# Designing a nanobody against a RelE/StbE family toxin

The target is a RelE/StbE family addiction module toxin, or possibly one domain of it. The site spans a helical face, with acidic and hydrophobic side chains, and the adjoining strand. All structures and rankings here are computer predictions, and none is a laboratory measurement.

Target sequence: MFSKKYRLSYLPLFYEDLDEKVTYIAEKLKNPKAANDLLDKVESAIMERLPVAESFEPYHSVRERRYSYYRIYVDNYIIYYVVIDDDPNDLVMEVRRFLYNGQNRDNMV

Starting nanobody: DVQLQASGGGSVQAGGSLRLSCVASQNISKLYILGWYRQVPGSQRERVALILRDLTIYAGSVEGRFTISRDNAKNSIYLQMNNLKPEDSAVYYCRADGRFDYWGQGTQVTVSS

The predicted pose of the binder on its target:
């Protein structure tokens, strides 16, 4: 009744961010269980947000942007995404970055 | 669009083996995630095995028994499943991600005791 349908999209940089964090936990920290747990949380967080992608407060950046950024908090990390609504019949939730909470995120997003 | 076709499912006795295949309609060498997921009716899909750029990772429940692999020349992703258990029974779906995520139609695996 009220659900918009968003097509899920990912930037290459998101995969690079994810790989860096997950590989560090799995291989450097020798903790594949924690790496799997993080992957599970990231997947669940994205899928849970997808049907309600615009129902949260946008991230208010000091920089002018074409699309509003949104955040999903996962442990000590933040998933950043935008909603691309150039075509109202093809809404896209585009997942862009996966960064540590507290990084200088304005320069990275 | 990338279309994925999964095959290789079937019925097998506990302790047996199966090899699942997933053929992509386009070049998989530039995709960032290749994976196998499974789903039992009434539950969410769960990740079984994943190739994430520089990392291969498995769910704890299949570690040491399952092996994911890829053959870029054949645009194919495989899941070798050994020492199968009844709790491995599910519909198995392959996944490939680039800009968008793509999923196969699934292949049924049934393991009887």
């Amino acid at each position: 009744m009220f659900s918009k349908k968003y097509r899920l999209s990912y930037l290459p940089l998101f995969y690079e961010d994810l790989d860096e964090k997950v590989t560090y936990i799995a291989e450097k920290l020798k903790n594949p269980k924690a790496a799997n747990d993080l992957l599970d949380k990231v997947e669940s967080a994205i899928m849970e947000r997808l049907p309600v992608a615009e129902s949260f407060e946008p991230y208010h950046s000091v920089r002018e942007r074409r699309y509003s950024y949104y955040r999903i908090y996962v442990d000590n990390y933040i998933i950043y995404y935008v909603v691309i609504d150039d075509d109202p019949n093809d809404l896209v939730m585009e997942v862009r970055r996966f960064l540590y909470n507290g990084q200088n995120r304005d320069n990275m997003v | 669009d990338v279309q994925l076709q999964a095959s290789g499912g079937g019925s097998v006795q506990a302790g047996g083996s199966l090899r699942l295949s997933c053929v992509a309609s386009q070049n998989i060498s530039k995709l960032y995630i290749l994976g196998w997921y499974r789903q039992v009716p009434g539950s969410q899909r769960e990740r079984v095995a994943l190739i994430l750029r520089d990392l291969t990772i498995y769910a704890g429940s299949v570690e040491g028994r399952f092996t994911i692999s890829r053959d870029n020349a054949k645009n194919s992703i495989y899941l070798q499943m050994n020492n199968l258990k009844p709790e491995d029974s599910a519909v198995y779906y392959c996944r490939a991600d680039g800009r968008f995520d793509y999923w196969g139609q699934g292949t049924q695996v049934t393991v009887s005791s």

Numbering runs sequentially along each chain, without an antibody scheme. Each round changes the nanobody and compares it with the parent sequence, the best design so far.

## CDR2 and CDR3 on the helical face

Round 1 changes L to N at position 55 and D to M at position 97. L55 rests against target V22 and E27, while D97 hydrogen-bonds to target Y15. The variant ranks about level, so the parent stays. N55 hydrogen-bonds to target D19 and T23, and M97 lies against target Y10 and Y15, but losses at binder L52 and I57 may offset these gains.

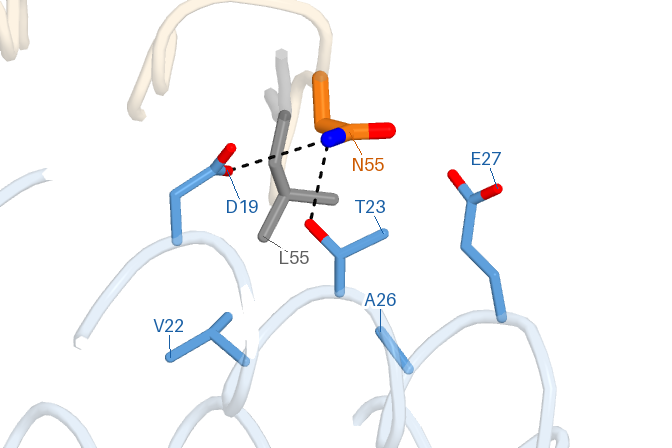
L to N at position 55 near target D19, T23 and E27, with the old side chain gray, the new one orange and target residues blue. Throughout, dashed lines are the polar contacts of just the one model drawn; the text counts only contacts that most of the models share.

Round 2 tries Y to N at position 58 and G to P at position 98, where the backbones hydrogen-bond to target N36 and Y15, respectively. It ranks far worse, with no reliable binding pose. Proline lacks a backbone NH and restricts the loop, a plausible cause, though N58 may contribute.

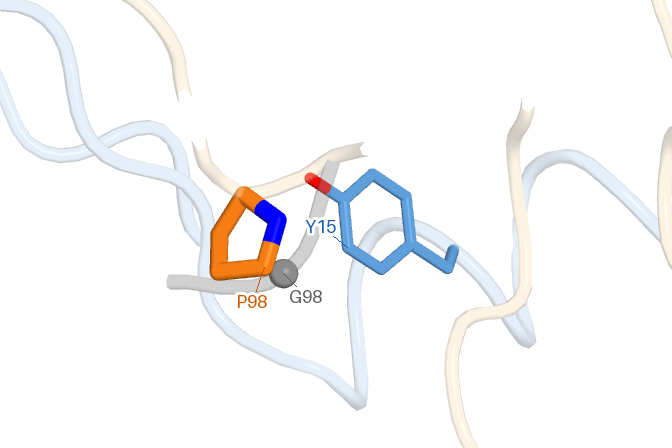
G to P at position 98 beside target Y15.

Round 3 pairs L to N at position 55, again replacing the contact with target V22 and E27, with I to F at position 57, which touches target A35, N36 and L39. This ranks better and becomes the parent sequence. N55 bonds to target D19 and T23, and F57 bridges target V22 and L39, although binder R47 loses some contacts. The ring may take over the V22 contact that leucine gives up.

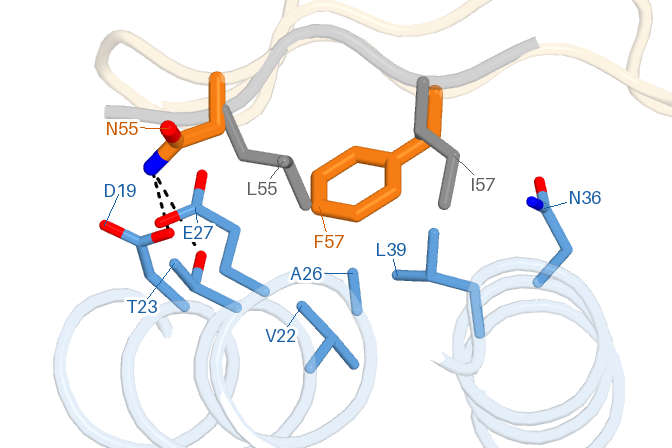
I to F at position 57 and L to N at position 55, with target D19, V22, T23 and L39.

## The patch around target L18 and L39

In round 4, L to Y at position 50 accompanies L to Y at position 52. L50 touches target L39, and L52 meets target L18 and D19. The pair ranks far worse and cannot be placed reliably. Two tyrosines may overcrowd this patch.

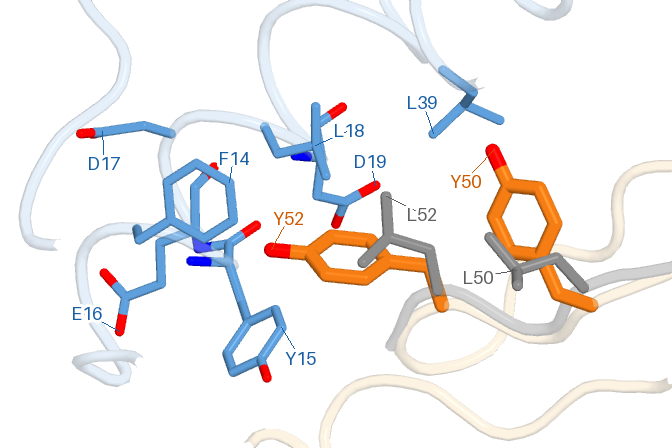
L to Y at positions 50 and 52, laid onto the earlier design's pose, near target L18, D19 and L39.

Round 5 makes L to M at position 52, against target L18 and D19, and Y to F at position 58, whose backbone bonds to target N36. The result ranks worse. M52 keeps leucine's partners, but F58 only grazes N36, so the missing hydrogen bond may matter.

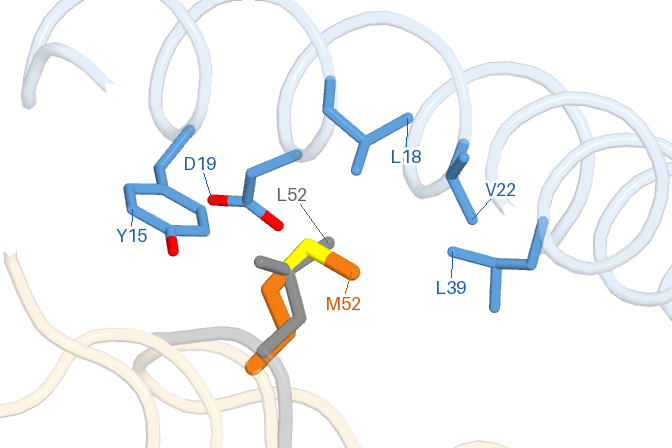
L to M at position 52 beside target L18 and D19.

Round 6 changes N to K at position 55 and F to T at position 57, replacing the partners of target D19 and T23 and of target V22 and L39. It ranks far worse, and no dependable pose emerges. Threonine probably covers too little hydrophobic surface, and lysine may fit poorly despite the nearby acids.

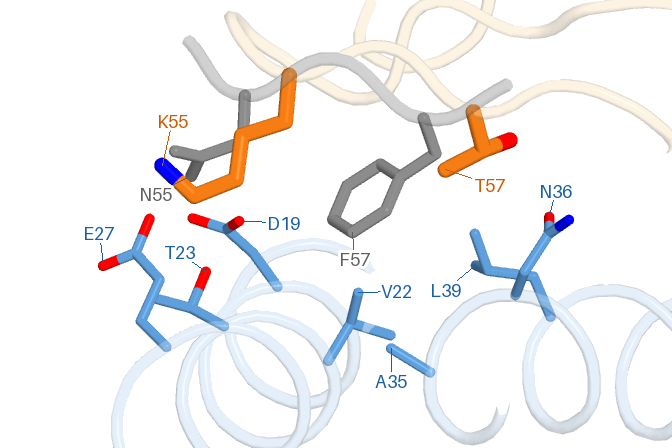
F to T at position 57 and N to K at position 55, near target D19, V22, T23 and L39.

Round 7 combines L to F at position 52, over target L18 and D19, with Y to H at position 58, the backbone partner of target N36. This design ranks far worse. Both new residues keep those contacts, which leaves the drop unexplained.

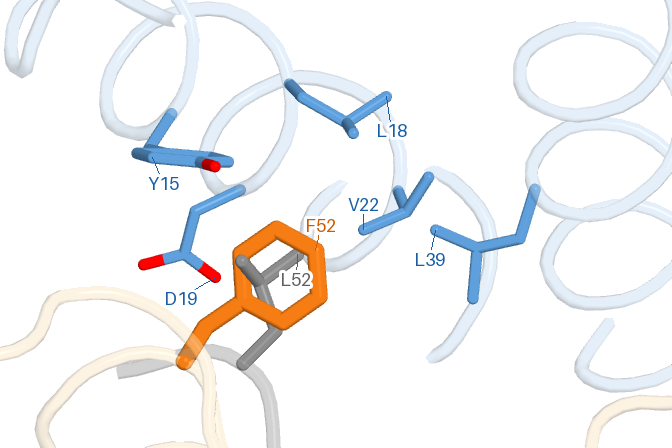
L to F at position 52 beside target L18 and D19.

## The loops around target Y15 and D19

Round 8 introduces D to Y at position 97 and G to M at position 98. D97 touches target Y15, and the G98 backbone hydrogen-bonds to it. The ranking is far worse. Y97 still meets Y15, but M98 loses the bond, suggesting that this turn needs glycine's small size or flexibility.

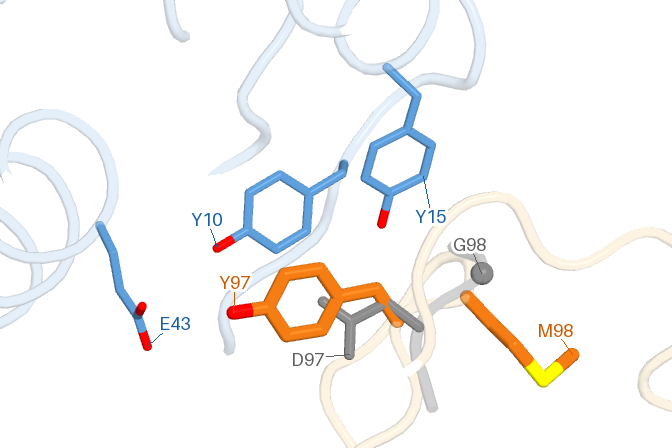
D to Y at position 97 and G to M at position 98, near target Y10 and Y15.

For round 9, the changes are L to F at position 50, against target L39, and D to Y at position 101, which only brushes target L8 and Y10. They rank far worse. F50 meets L39 and Y101 meets L8, but binder F57 loses L39, and framework contacts rearrange. The larger F50 may displace its neighbour.

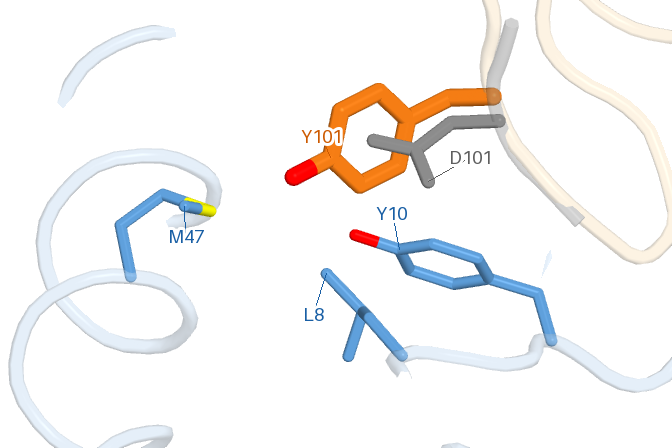
D to Y at position 101 near target L8, Y10 and M47.

Round 10 takes R to N at position 53 and N to D at position 55. R53 touches target E16 and forms a salt bridge with target D19, while N55 bonds to D19 and target T23. The variant ranks worse. N53 hydrogen-bonds to D19, but D55 puts negative charge near D19 and target E27, making repulsion likely.

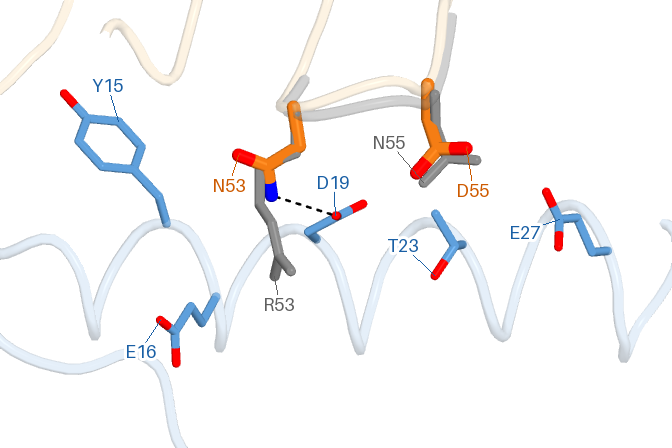
N to D at position 55 and R to N at position 53, with target E16, D19 and E27.

Round 11 tests L to N at position 52, beside target L18 and D19, and D to H at position 97, beside target Y15. It ranks far worse. N52 hydrogen-bonds to D19 and H97 to Y15, but these bonds probably cannot replace the lost hydrophobic contact with L18.

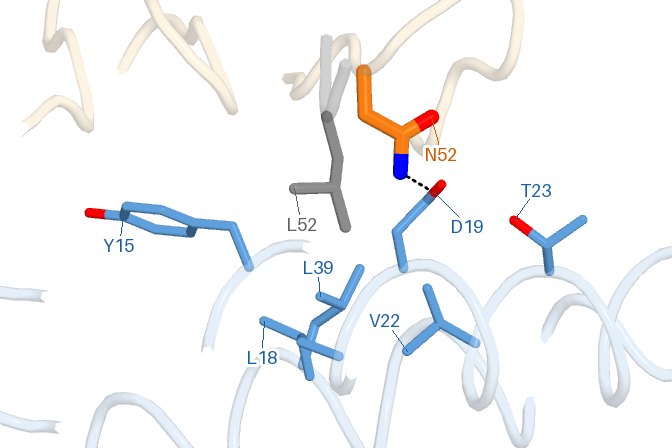
L to N at position 52 near target L18, D19 and T23.

Round 12 brings I to K at position 33, on target Y15, and R to S at position 53, on target E16 and D19. The design ranks worse. K33 still touches Y15, while S53 scarcely reaches D19. Lost coverage or a partly buried lysine charge could be responsible.

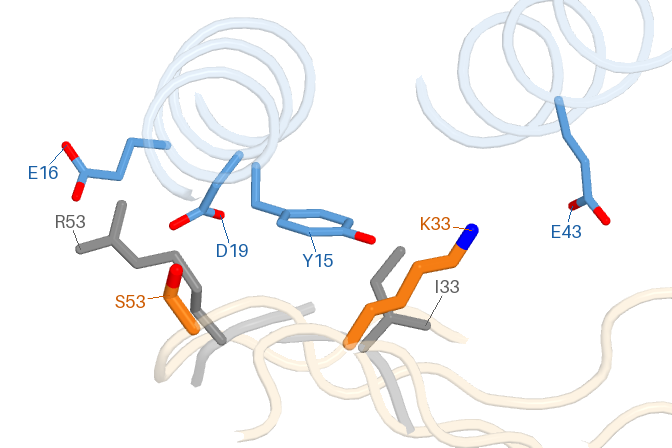
R to S at position 53 and I to K at position 33, near target Y15, E16 and D19.

Round 13 makes Y to V at position 32, which covers target P12 and Y15, and L to V at position 52, which covers target L18 and D19. It ranks far worse, without a trustworthy pose. The shorter valines may fail to reach the helix.

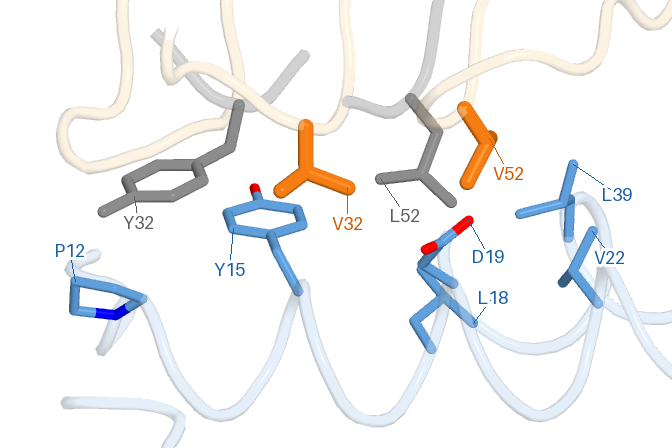
L to V at position 52 and Y to V at position 32, with target P12, Y15, L18 and D19.

## The strand edge and neighbouring helices

Round 14 changes Y to F at position 32, on target P12 and Y15, and R to V at position 99, which bonds to the backbone of target Y10 and also hydrogen-bonds with target S9. This ranks far worse. F32 keeps its partners, but V99 makes no lasting contact, and binder F100 leaves target R7 and S9. Losing the strand is the likely cause.

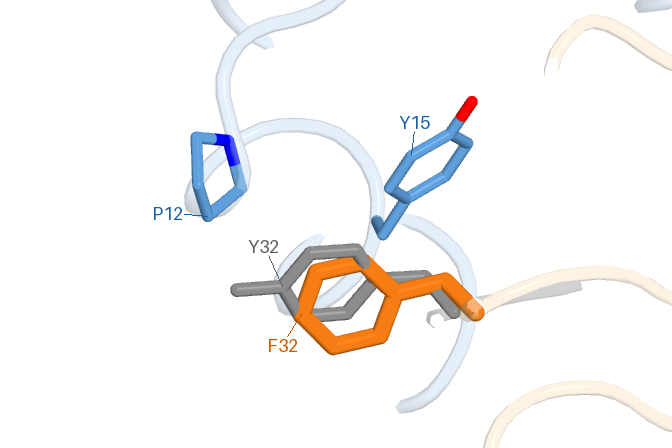
Y to F at position 32 beside target P12 and Y15.

Round 15 combines L to R at position 52, against target L18 and D19, with G to L at position 98, whose backbone bonds to target Y15. The pair ranks far worse and has no convincing pose. Arginine may be ill suited to the L18 contact, and leucine may crowd the turn.

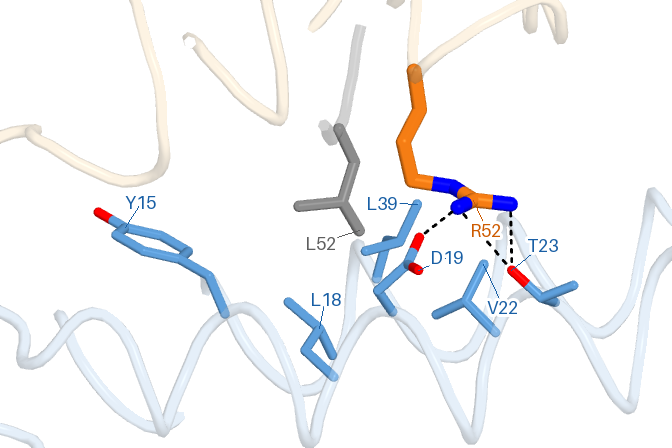
L to R at position 52 near target L18 and D19.

Round 16 tries R to K at position 99, the partner of target S9 and Y10, and F to Y at position 100, which lies along target R7, L8 and S9. It ranks better, and both changes carry forward. K99 retains the backbone pairing with Y10, while Y100 adds a hydrogen bond to R7. Together they plausibly secure the strand edge.

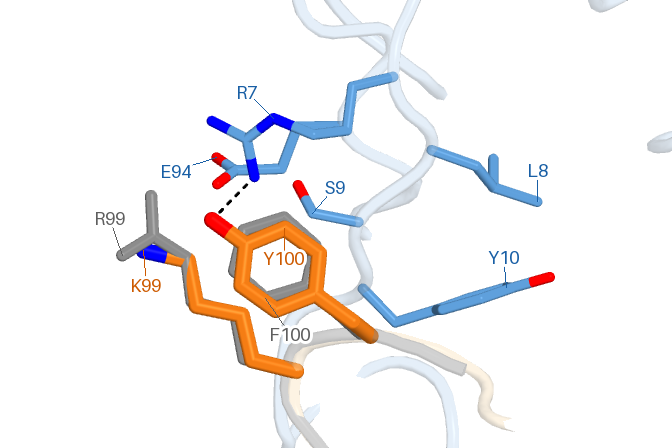
R to K at position 99 and F to Y at position 100, along target R7, L8, S9 and Y10.

Round 17 makes L to N at position 52, on target L18 and D19, and K to L at position 99, on target S9 and Y10. The outcome is a far worse rank. The pose shifts: N52 bonds to target D19 and T23 but leaves L18, and L99 has no stable contact. Like valine, leucine seems unable to maintain the strand pairing.

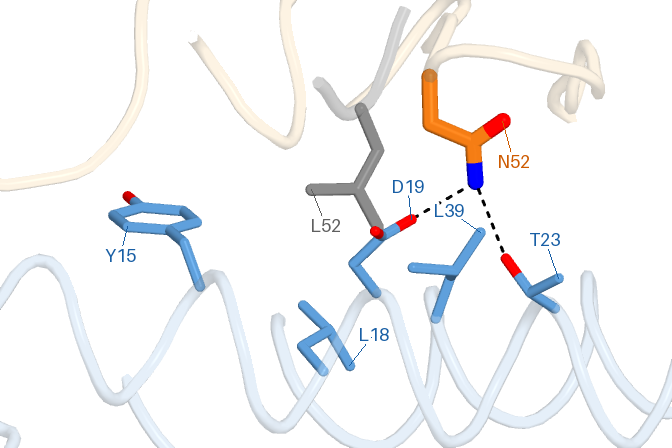
L to N at position 52 near target L18, D19 and T23.

Round 18 pairs R to I at position 53, salt-bridged to target D19, with D to M at position 97, touching target Y15. The variant ranks better and becomes the parent sequence. I53 lies against target E16 and D19, M97 spans target Y10 and Y15, and binder Y58 recovers its backbone bond to target N36. Broader packing may outweigh the salt bridge, though neither change earns sole credit, since M97 brings no net gain in round 1.

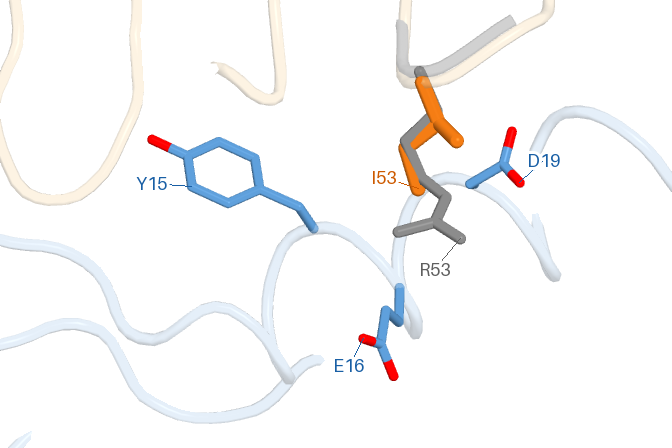
R to I at position 53 near target Y15, E16 and D19.

Round 19 changes A to S at position 59, just brushing target N36, and R to L at position 95, salt-bridged to target E43. It ranks about the same, so the parent stays. S59 remains peripheral and L95 has no steady partner, suggesting that this salt bridge is dispensable.

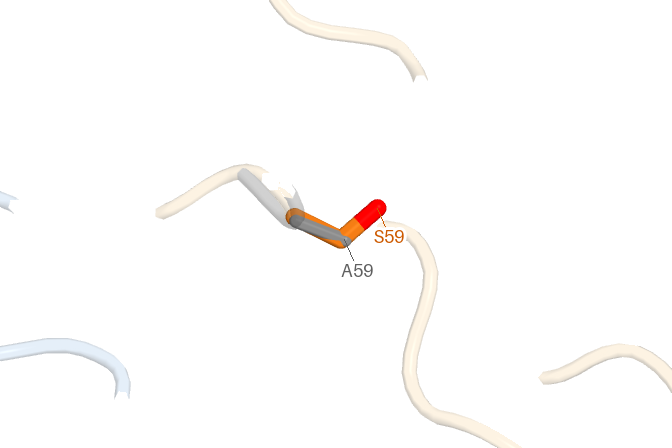
A to S at position 59, with no target residue close enough to be drawn.

## The complete interface

The best design comes from round 18, carrying N55, F57, K99, Y100, I53 and M97. It ranks far better than the start, and its predicted interface is confident.

Final sequence: DVQLQASGGGSVQAGGSLRLSCVASQNISKLYILGWYRQVPGSQRERVALILIDNTFYAGSVEGRFTISRDNAKNSIYLQMNNLKPEDSAVYYCRAMGKYDYWGQGTQVTVSS

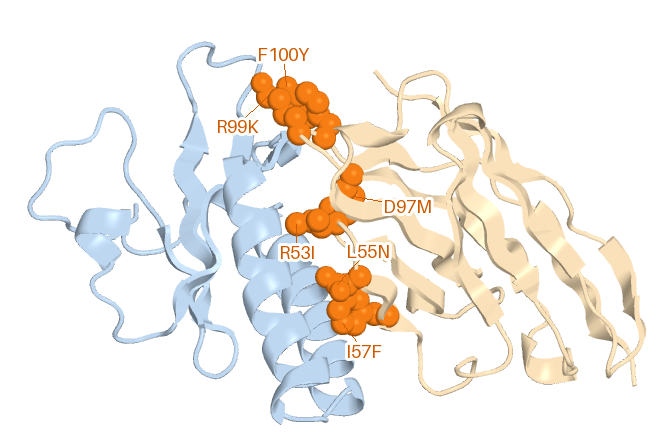
The final complex, with the target pale blue, the binder pale orange and side chains that differ from the start as orange spheres.

## What this target wants from a binder

The predictions favor hydrophobic coverage of the helices: binder Y32, I33 and M97 around target Y15, L52 on target L18, I53 against target E16 and D19, and L50 and F57 on target L39. Beside target D19, they favor a neutral hydrogen-bonding residue at binder position 55. Framework Y37 and R47 supply polar contacts to target E43, N36 and D40.

Along the strand, the favored arrangement is a long, basic residue at binder position 99, pairing its backbone with target Y10, and a tyrosine at 100 reaching target R7. Binder G98 and Y58 add backbone bonds to target Y15 and N36.

Because changes always come in pairs, individual preferences remain inferences. Still, the predictions argue against replacing binder L52, G98 or Y58, and against rings at 50, negative charge at 55, short polar residues at 53 and branched hydrophobic residues at 99.